Editing a minibinder against a DUF411 domain-containing protein

The target is a DUF411 domain-containing protein from Alphaproteobacteria: MTSLDRRALLALLGASAAFPALARPAAAAPAPITMWRDPGCGCCTEWAKRMEAAFRRPLRIVDAPNMPAVKQAQGVPDDLRSCHTALVDGVVVEGHVPPEDVKALIARRPAGVRGLAVPGMPAGSPGMDVGHDHRQRYQVFAFSAGGKRSVFATHG

The starting minibinder is: GIKMATYKNNSGSTFIKIKKKALTMYDAGSMKKFPKDKDAKLKQVSDDELVQTYPDFTVTAKRVSDNIIKVSIKRKNGKQPPFGLFILQPEQ

The two are predicted to dock like this:
Amino acid sequence: MTSLDRRALLALLGASAAFPALARPAAAAPAPITMWRDPGCGCCTEWAKRMEAAFRRPLRIVDAPNMPAVKQAQGVPDDLRSCHTALVDGVVVEGHVPPEDVKALIARRPAGVRGLAVPGMPAGSPGMDVGHDHRQRYQVFAFSAGGKRSVFATHG
Amino acid sequence: GIKMATYKNNSGSTFIKIKKKALTMYDAGSMKKFPKDKDAKLKQVSDDELVQTYPDFTVTAKRVSDNIIKVSIKRKNGKQPPFGLFILQPEQ
Repeated sequence: MTSLDRRALLALLGASAAFPALARPAAAAPAPITMWRDPGCGCCTEWAKRMEAAFRRPLRIVDAPNMPAVKQAQGVPDDLRSCHTALVDGVVVEGHVPPEDVKALIARRPAGVRGLAVPGMPAGSPGMDVGHDHRQRYQVFAFSAGGKRSVFATHG
Repeated sequence: GIKMATYKNNSGSTFIKIKKKALTMYDAGSMKKFPKDKDAKLKQVSDDELVQTYPDFTVTAKRVSDNIIKVSIKRKNGKQPPFGLFILQPEQ
């Protein structure tokens, strides 16, 4: 297309085998946990702190102006939506899912499961438990890319 | 002032209906209400602020721009983090 574009760098990549010994950098640190949230969602931030503590990993918070697009891209079923969406080692986490349930899913990696969801913002779920003692009973759902779901855990 | 209308968060997971006498928050998927309407007393405390008082807590809606409100709950035992921003919806 053009002689000065990024394709010229691709031609130089063809010569990259001339670099000494095909040295690979040291293993990269794990990617940070990313959470997209509704702007100004304080309870989302509290959940993020719980995830950072449980995983001992930093969590990058993104105020997303188009959360529906994020959820569609991540395969979150419409009726399981919450105020934030996170991606943890290829697992989608929708809403105020207890970090221990996220760890359990990641450890098991059941076939066909895209992620976990807690729809809405149930009182007493992680991040919805600051400044009060009220607790709702709520379920954590495992869901597939096709939208099938099952109850993963029940809390409350 | 804060318009009497429906507001929805950016994710579409929660909506709020504000009427002259009541503010009600709904989970869009389940349609569950919070707080319940029964004992709500909505008061306009300024041009940009509505407060709805319940026996054990208050709900505050603050206008942060022309079409955006911020909703929070304050309880006697502490403060709950804000629920985020809610955007004015077209009338249905």

Every structure and change in binding described here is a computer prediction rather than a measurement.

Is Asn10Asp/Arg75Met likely to strengthen binding? The binder's loop residue Asn10 rests against target Asp38 and hydrogen-bonds to the backbone of Ala64 and Pro65, while its strand residue Arg75 touches target His132. No, the pair is predicted to weaken binding, and the start remains the incumbent, the best design so far. The variant has no reliable placement. A negative charge beside Asp38 may be repelled, though either edit could be responsible.

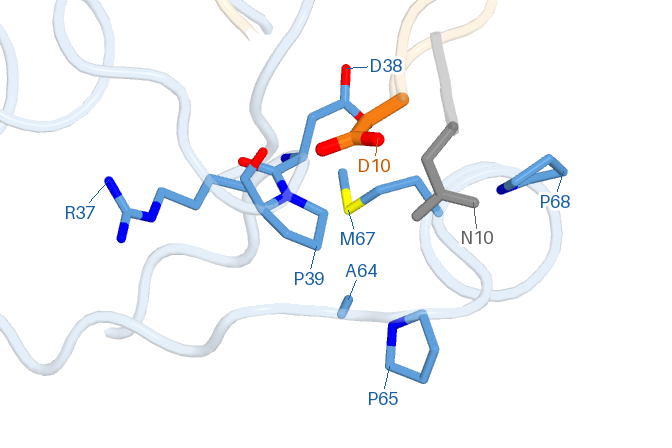
Asn10Asp is overlaid on the incumbent's pose, with the old side chain gray, the new one orange, and target residues including Asp38, Ala64 and Pro65 blue. Here and below, any dashes link polar atoms that lie close in one sampled model; the description keeps to bonds found in a majority of the models.

Is predicted binding lost with Asn9His/Gly78Leu? Binder Asn9, in the loop, hydrogen-bonds to target Asp38, and binder Gly78, on a strand, grazes target Gly131. Yes, predicted binding declines. The new contacts are uncertain, but both replacements are larger and may crowd their sites.

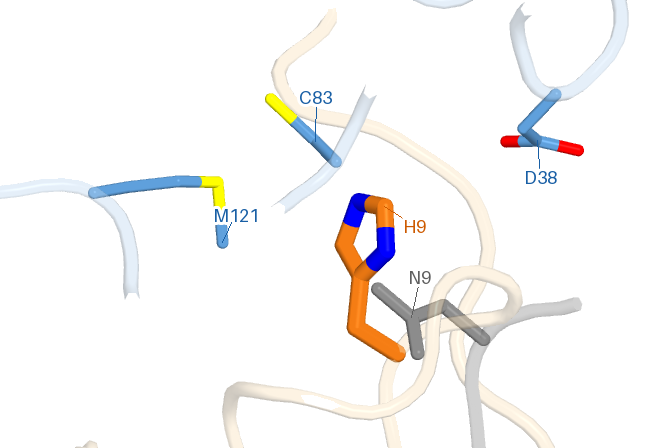
Asn9His is shown with target Asp38, Cys83 and Met121.

Relative to the incumbent, is Lys70Met/Leu85Phe modelled as a tighter or a looser binder? Of these binder strand residues, Lys70 has no lasting target contact and Leu85 just brushes target Pro39. Looser, by prediction. No dependable pose emerges, so a poor fit of the bulky ring near Pro39 is only a possibility.

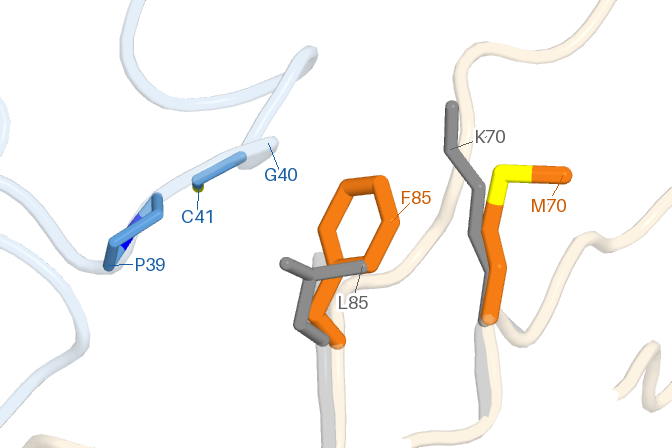
Lys70Met/Leu85Phe is overlaid on the incumbent's pose, with target Pro39, Gly40 and Cys41.

Is Asn10Phe expected to strengthen binding? It removes the binder amide that bonds to the backbone of target Ala64 and Pro65. Yes, likely, and this variant becomes the incumbent. Phe10 lies against target Asp38, Pro39 and Pro65, and binder Pro82 gains a backbone hydrogen bond with target Cys43. Aromatic rings stack well on prolines, which may more than repay the lost polar bonds.

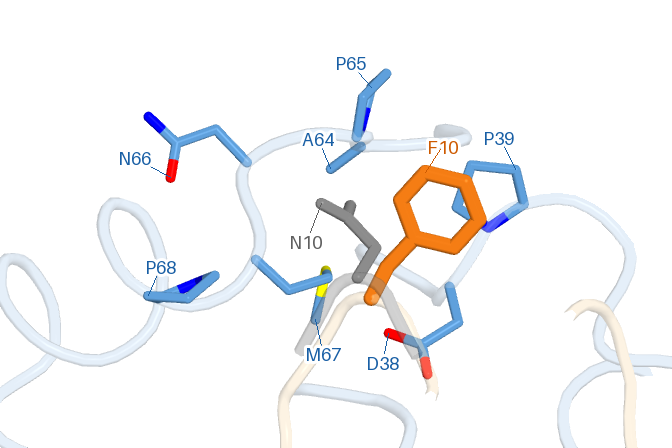
Asn10Phe is shown with target Asp38, Pro39, Ala64 and Pro65.

Is computed binding lost with Gly12Tyr/Arg75Ala? Binder Gly12, in the loop, skims target Arg81, while binder Arg75 now leans on target Val130 and bonds to its backbone. Yes, predicted binding falls steeply, leaving no trustworthy pose. The loop may need glycine's small size and flexibility, or alanine may be too short to reach Val130.

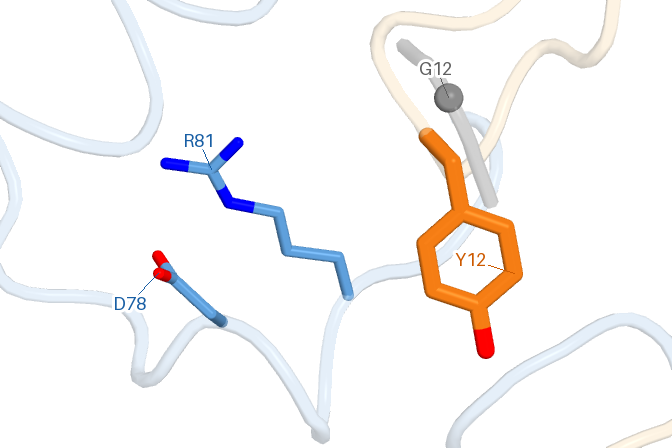
Gly12Tyr is shown with target Asp78 and Arg81.

Is Leu85Val predicted to make a tighter or a looser binder? In the incumbent, Leu85 sits against target Pro39. Looser, according to the model. Val85 only grazes target Pro39 and Gly40. Binder Ser13 and Pro82 lose hydrogen bonds to target Ser82 and Cys43, respectively, and binder Phe57 leaves target His134. The shorter side chain seems to lack the reach to keep the interface seated.

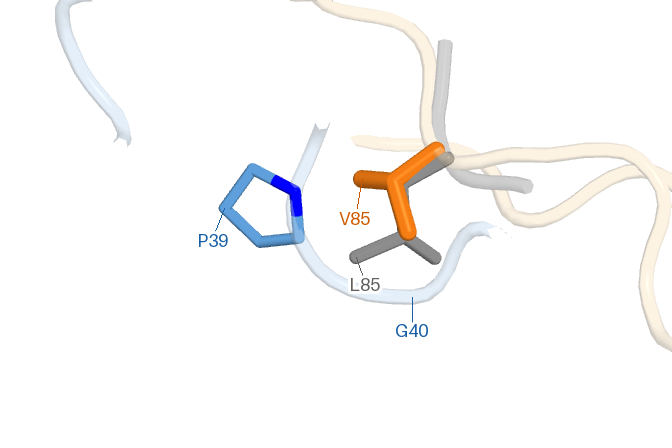
Leu85Val is shown with target Pro39 and Gly40.

Is Phe10Lys likely to strengthen binding? The binder's ring currently covers target Asp38, Pro39 and Pro65. No, it is expected to weaken binding greatly, and the variant cannot be placed with confidence. Lysine could in principle pair with Asp38, but in this design that apparently does not replace the ring's packing.

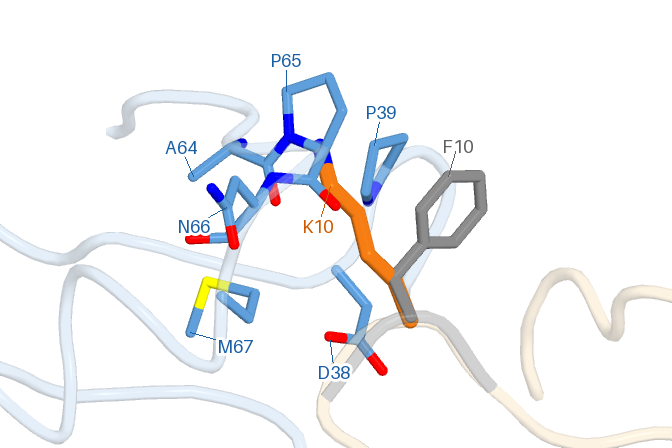
Phe10Lys is overlaid on the incumbent's pose near target Asp38, Pro39 and Pro65.

Is modelled binding lost with Ser11Arg/Thr14Gly? Binder Ser11, in the loop, hydrogen-bonds to target Asp38 and Ser82 and touches Met67. Binder Thr14, on a strand, meets target Met121 in the starting design. Yes, computed binding drops sharply, with no clear pose. Arginine may not fit serine's small niche, and glycine may loosen the strand.

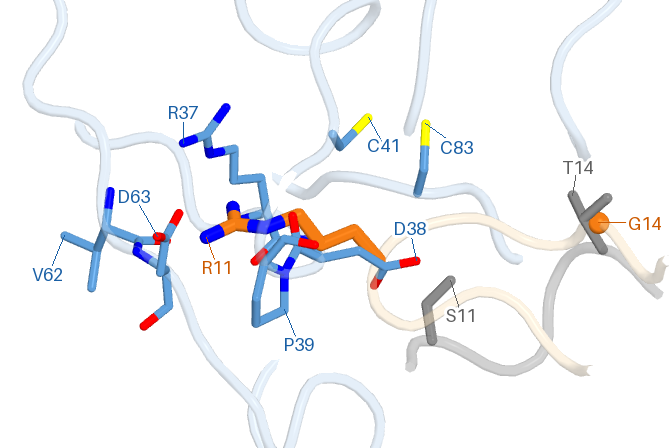
Ser11Arg/Thr14Gly is overlaid on the incumbent's pose near target Asp38, Pro39 and Cys83.

Is Leu85Ser expected to be tighter or looser than the incumbent? It replaces the binder leucine resting on target Pro39. Much looser, the model predicts. The new contacts are unresolved, but a small polar group presumably gives up even more nonpolar packing than valine does.

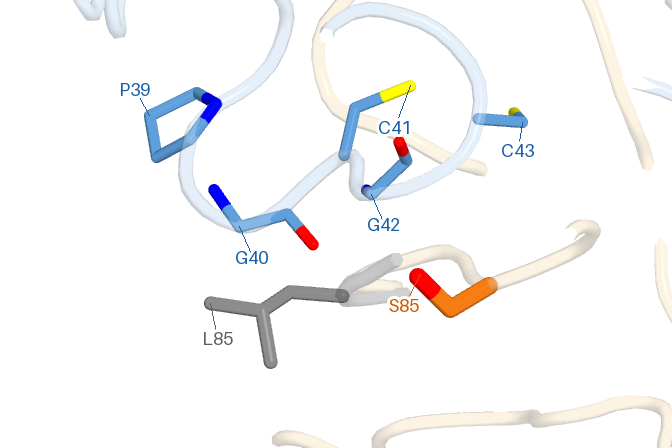
Leu85Ser is overlaid on the incumbent's pose near target Pro39 through Cys43.

Is Asp27Glu/Arg75Lys likely to strengthen binding? Binder Asp27, on a strand, touches target Gly120 and bonds to the backbone of Met121, while binder Arg75 holds target Val130. Yes, a gain is predicted, and both edits pass into the new incumbent. Glu27 keeps the same contacts, and Lys75 forms a salt bridge with target Asp129. Binder Ile73 now meets Val130, although binder Ser11 leaves target Met67. The new charge pair is a plausible cause, but neither edit is tested alone.

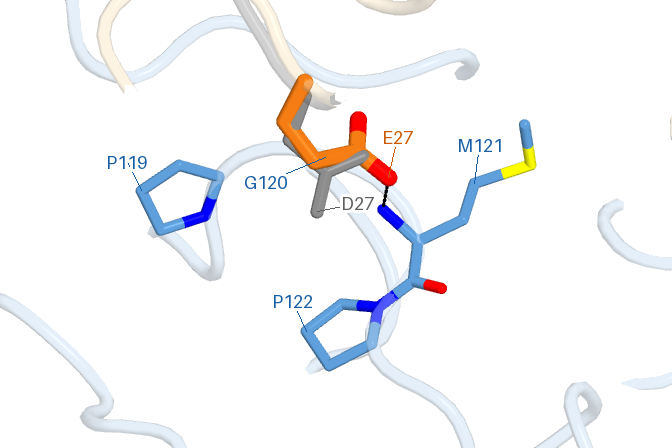
Asp27Glu is shown with target Pro119, Gly120, Met121 and Pro122.

Is predicted binding lost with Phe57Glu? This binder strand residue lies against target His134. Yes, binding is expected to decline. Glu57 finds no steady partner, and binder Ile73 loses target Val130. Binder Lys75, Gly78 and Pro81 gain contacts with target His132, Gly131 and Val130, respectively, but these apparently cannot offset the lost nonpolar packing.

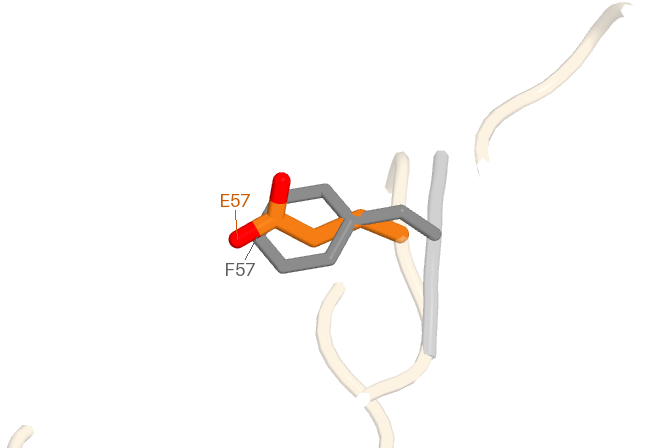
Phe57Glu is shown with the old binder laid onto the new pose and no target residue near enough to draw.

Is Phe10Lys/Ser13Lys predicted to bind more tightly or more loosely? In the binder's loop, Phe10 contacts target Asp38, Pro39 and Pro65, while Ser13 touches target Arg81 and Ser82, bonding to the latter's backbone. Far more loosely, by prediction, and without a reliable pose. Losing the ring may be enough to explain this, though Lys13 could also be repelled by Arg81.

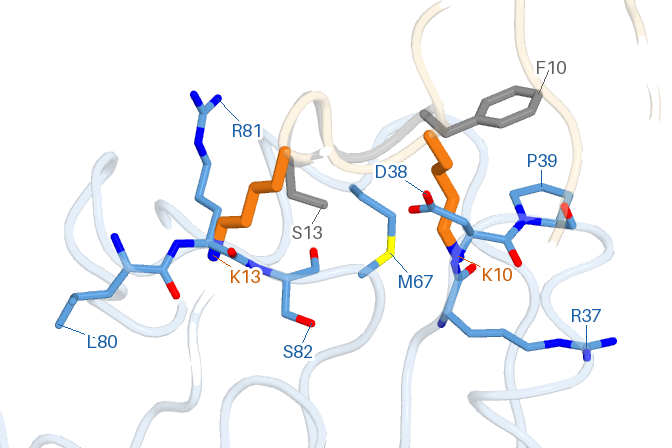
Phe10Lys/Ser13Lys is overlaid on the incumbent's pose near target Asp38, Pro39, Arg81 and Ser82.

Is Ser11Ala/Glu27Ile likely to strengthen binding? Binder Ser11 hydrogen-bonds to target Asp38 and Ser82, and binder Glu27 to the backbone of target Met121. No, it is predicted to weaken binding severely. The variant's placement is uncertain, but neither new side chain can form hydrogen bonds, which suggests that at least one of these polar groups matters.

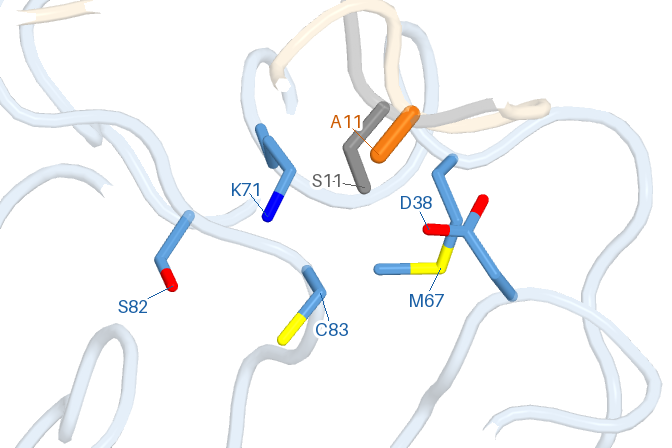
Ser11Ala is shown with target Asp38, Met67 and Ser82.

Is computed binding lost with Phe10Lys/Pro81Leu? Binder Phe10 rests on target Asp38, Pro39 and Pro65, and binder Pro81, on a strand, meets the target helix at Gly42, Cys43 and Glu46. No, predicted binding rises greatly, making this variant the incumbent. The binder shifts its pose, with Leu81 against Gly42 and Cys43 and Lys10 only brushing Asp38 and Pro65. Binder Ser11 settles against target Asp38 and Met67, trading its bond to Ser82 for a backbone bond with Met67, while binder Ser13 stops packing against target Arg81 and Ser82. Since Phe10Lys fares badly in both earlier variants, Leu81 may permit a pose that no longer needs the ring, although it is never tested alone.

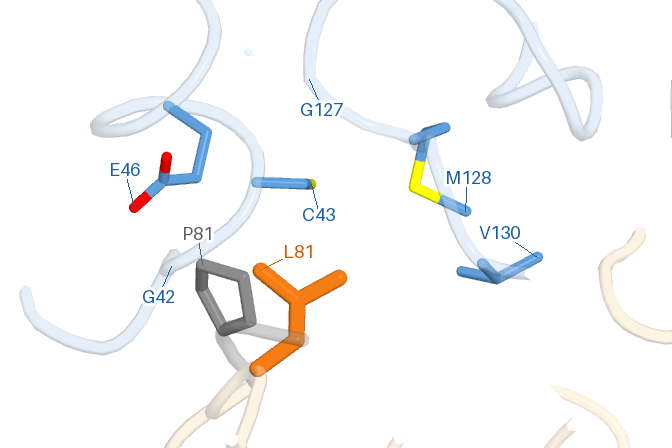
Pro81Leu is shown with target Gly42, Cys43, Glu46 and Val130.

Is Ser11Asn/Leu81Asn predicted to be tighter or looser than the incumbent? Binder Ser11 bonds to target Asp38 and Met67, and binder Leu81 covers target Gly42 and Cys43. Much looser in the model, with no dependable pose, so the incumbent stays. Asparagine may be too large at position 11, too polar at position 81, or both.

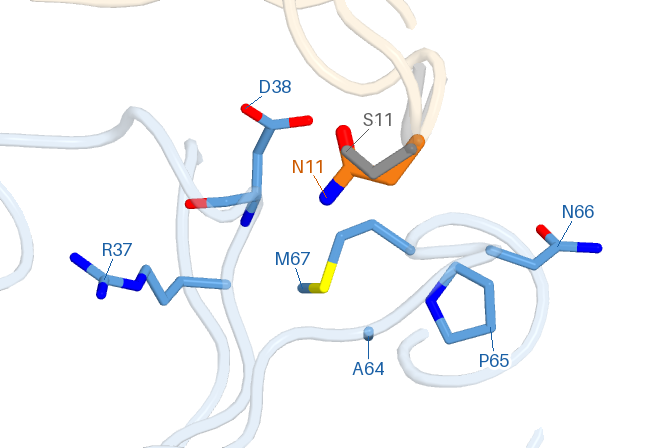
Ser11Asn is overlaid on the incumbent's pose near target Asp38, Pro65 and Met67.

The best design overall carries Asn10Lys/Asp27Glu/Arg75Lys/Pro81Leu, has a confidently modelled interface, and is predicted to bind far better than the start: GIKMATYKNKSGSTFIKIKKKALTMYEAGSMKKFPKDKDAKLKQVSDDELVQTYPDFTVTAKRVSDNIIKVSIKKKNGKQLPFGLFILQPEQ

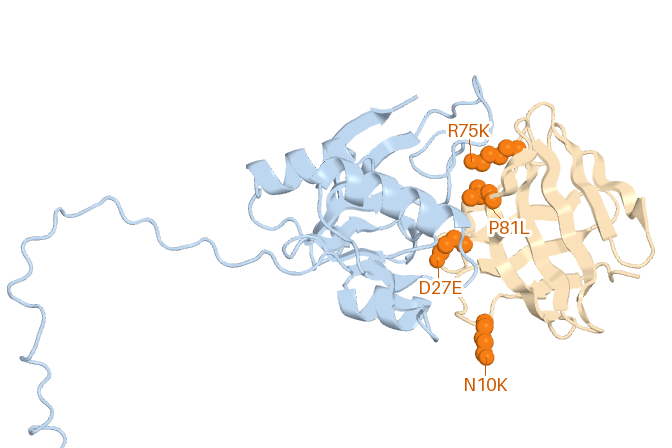
The whole final complex is shown with the target pale blue, the binder pale orange, and side chains that differ from the start as orange spheres.

The predictions favor a binder loop with small polar side chains, Asn9 and Ser11, hydrogen-bonding to target Asp38, and with Ser11 and Ser13 against target Met67. They also favor nonpolar Leu81 against target Gly42 and Cys43, beside backbone bonds from binder Pro82 and Gly84 to target Gly42 and Gly40. In the final pose, the binder's aromatic Phe34 and Phe57 cover target Val130, its polar Glu27 and Ser30 lie around target Arg81, and its Lys32 meets target Pro119 and Gly120.

The best residue at binder position 10 depends on context: phenylalanine is favored in the earlier pose, and lysine only alongside Leu81. The predictions argue against shortening binder Leu85 or making Phe57 acidic. Less directly, because those edits come in pairs, they also discourage replacing Ser11, adding bulk at positions 9, 12 and 13, or making position 81 polar.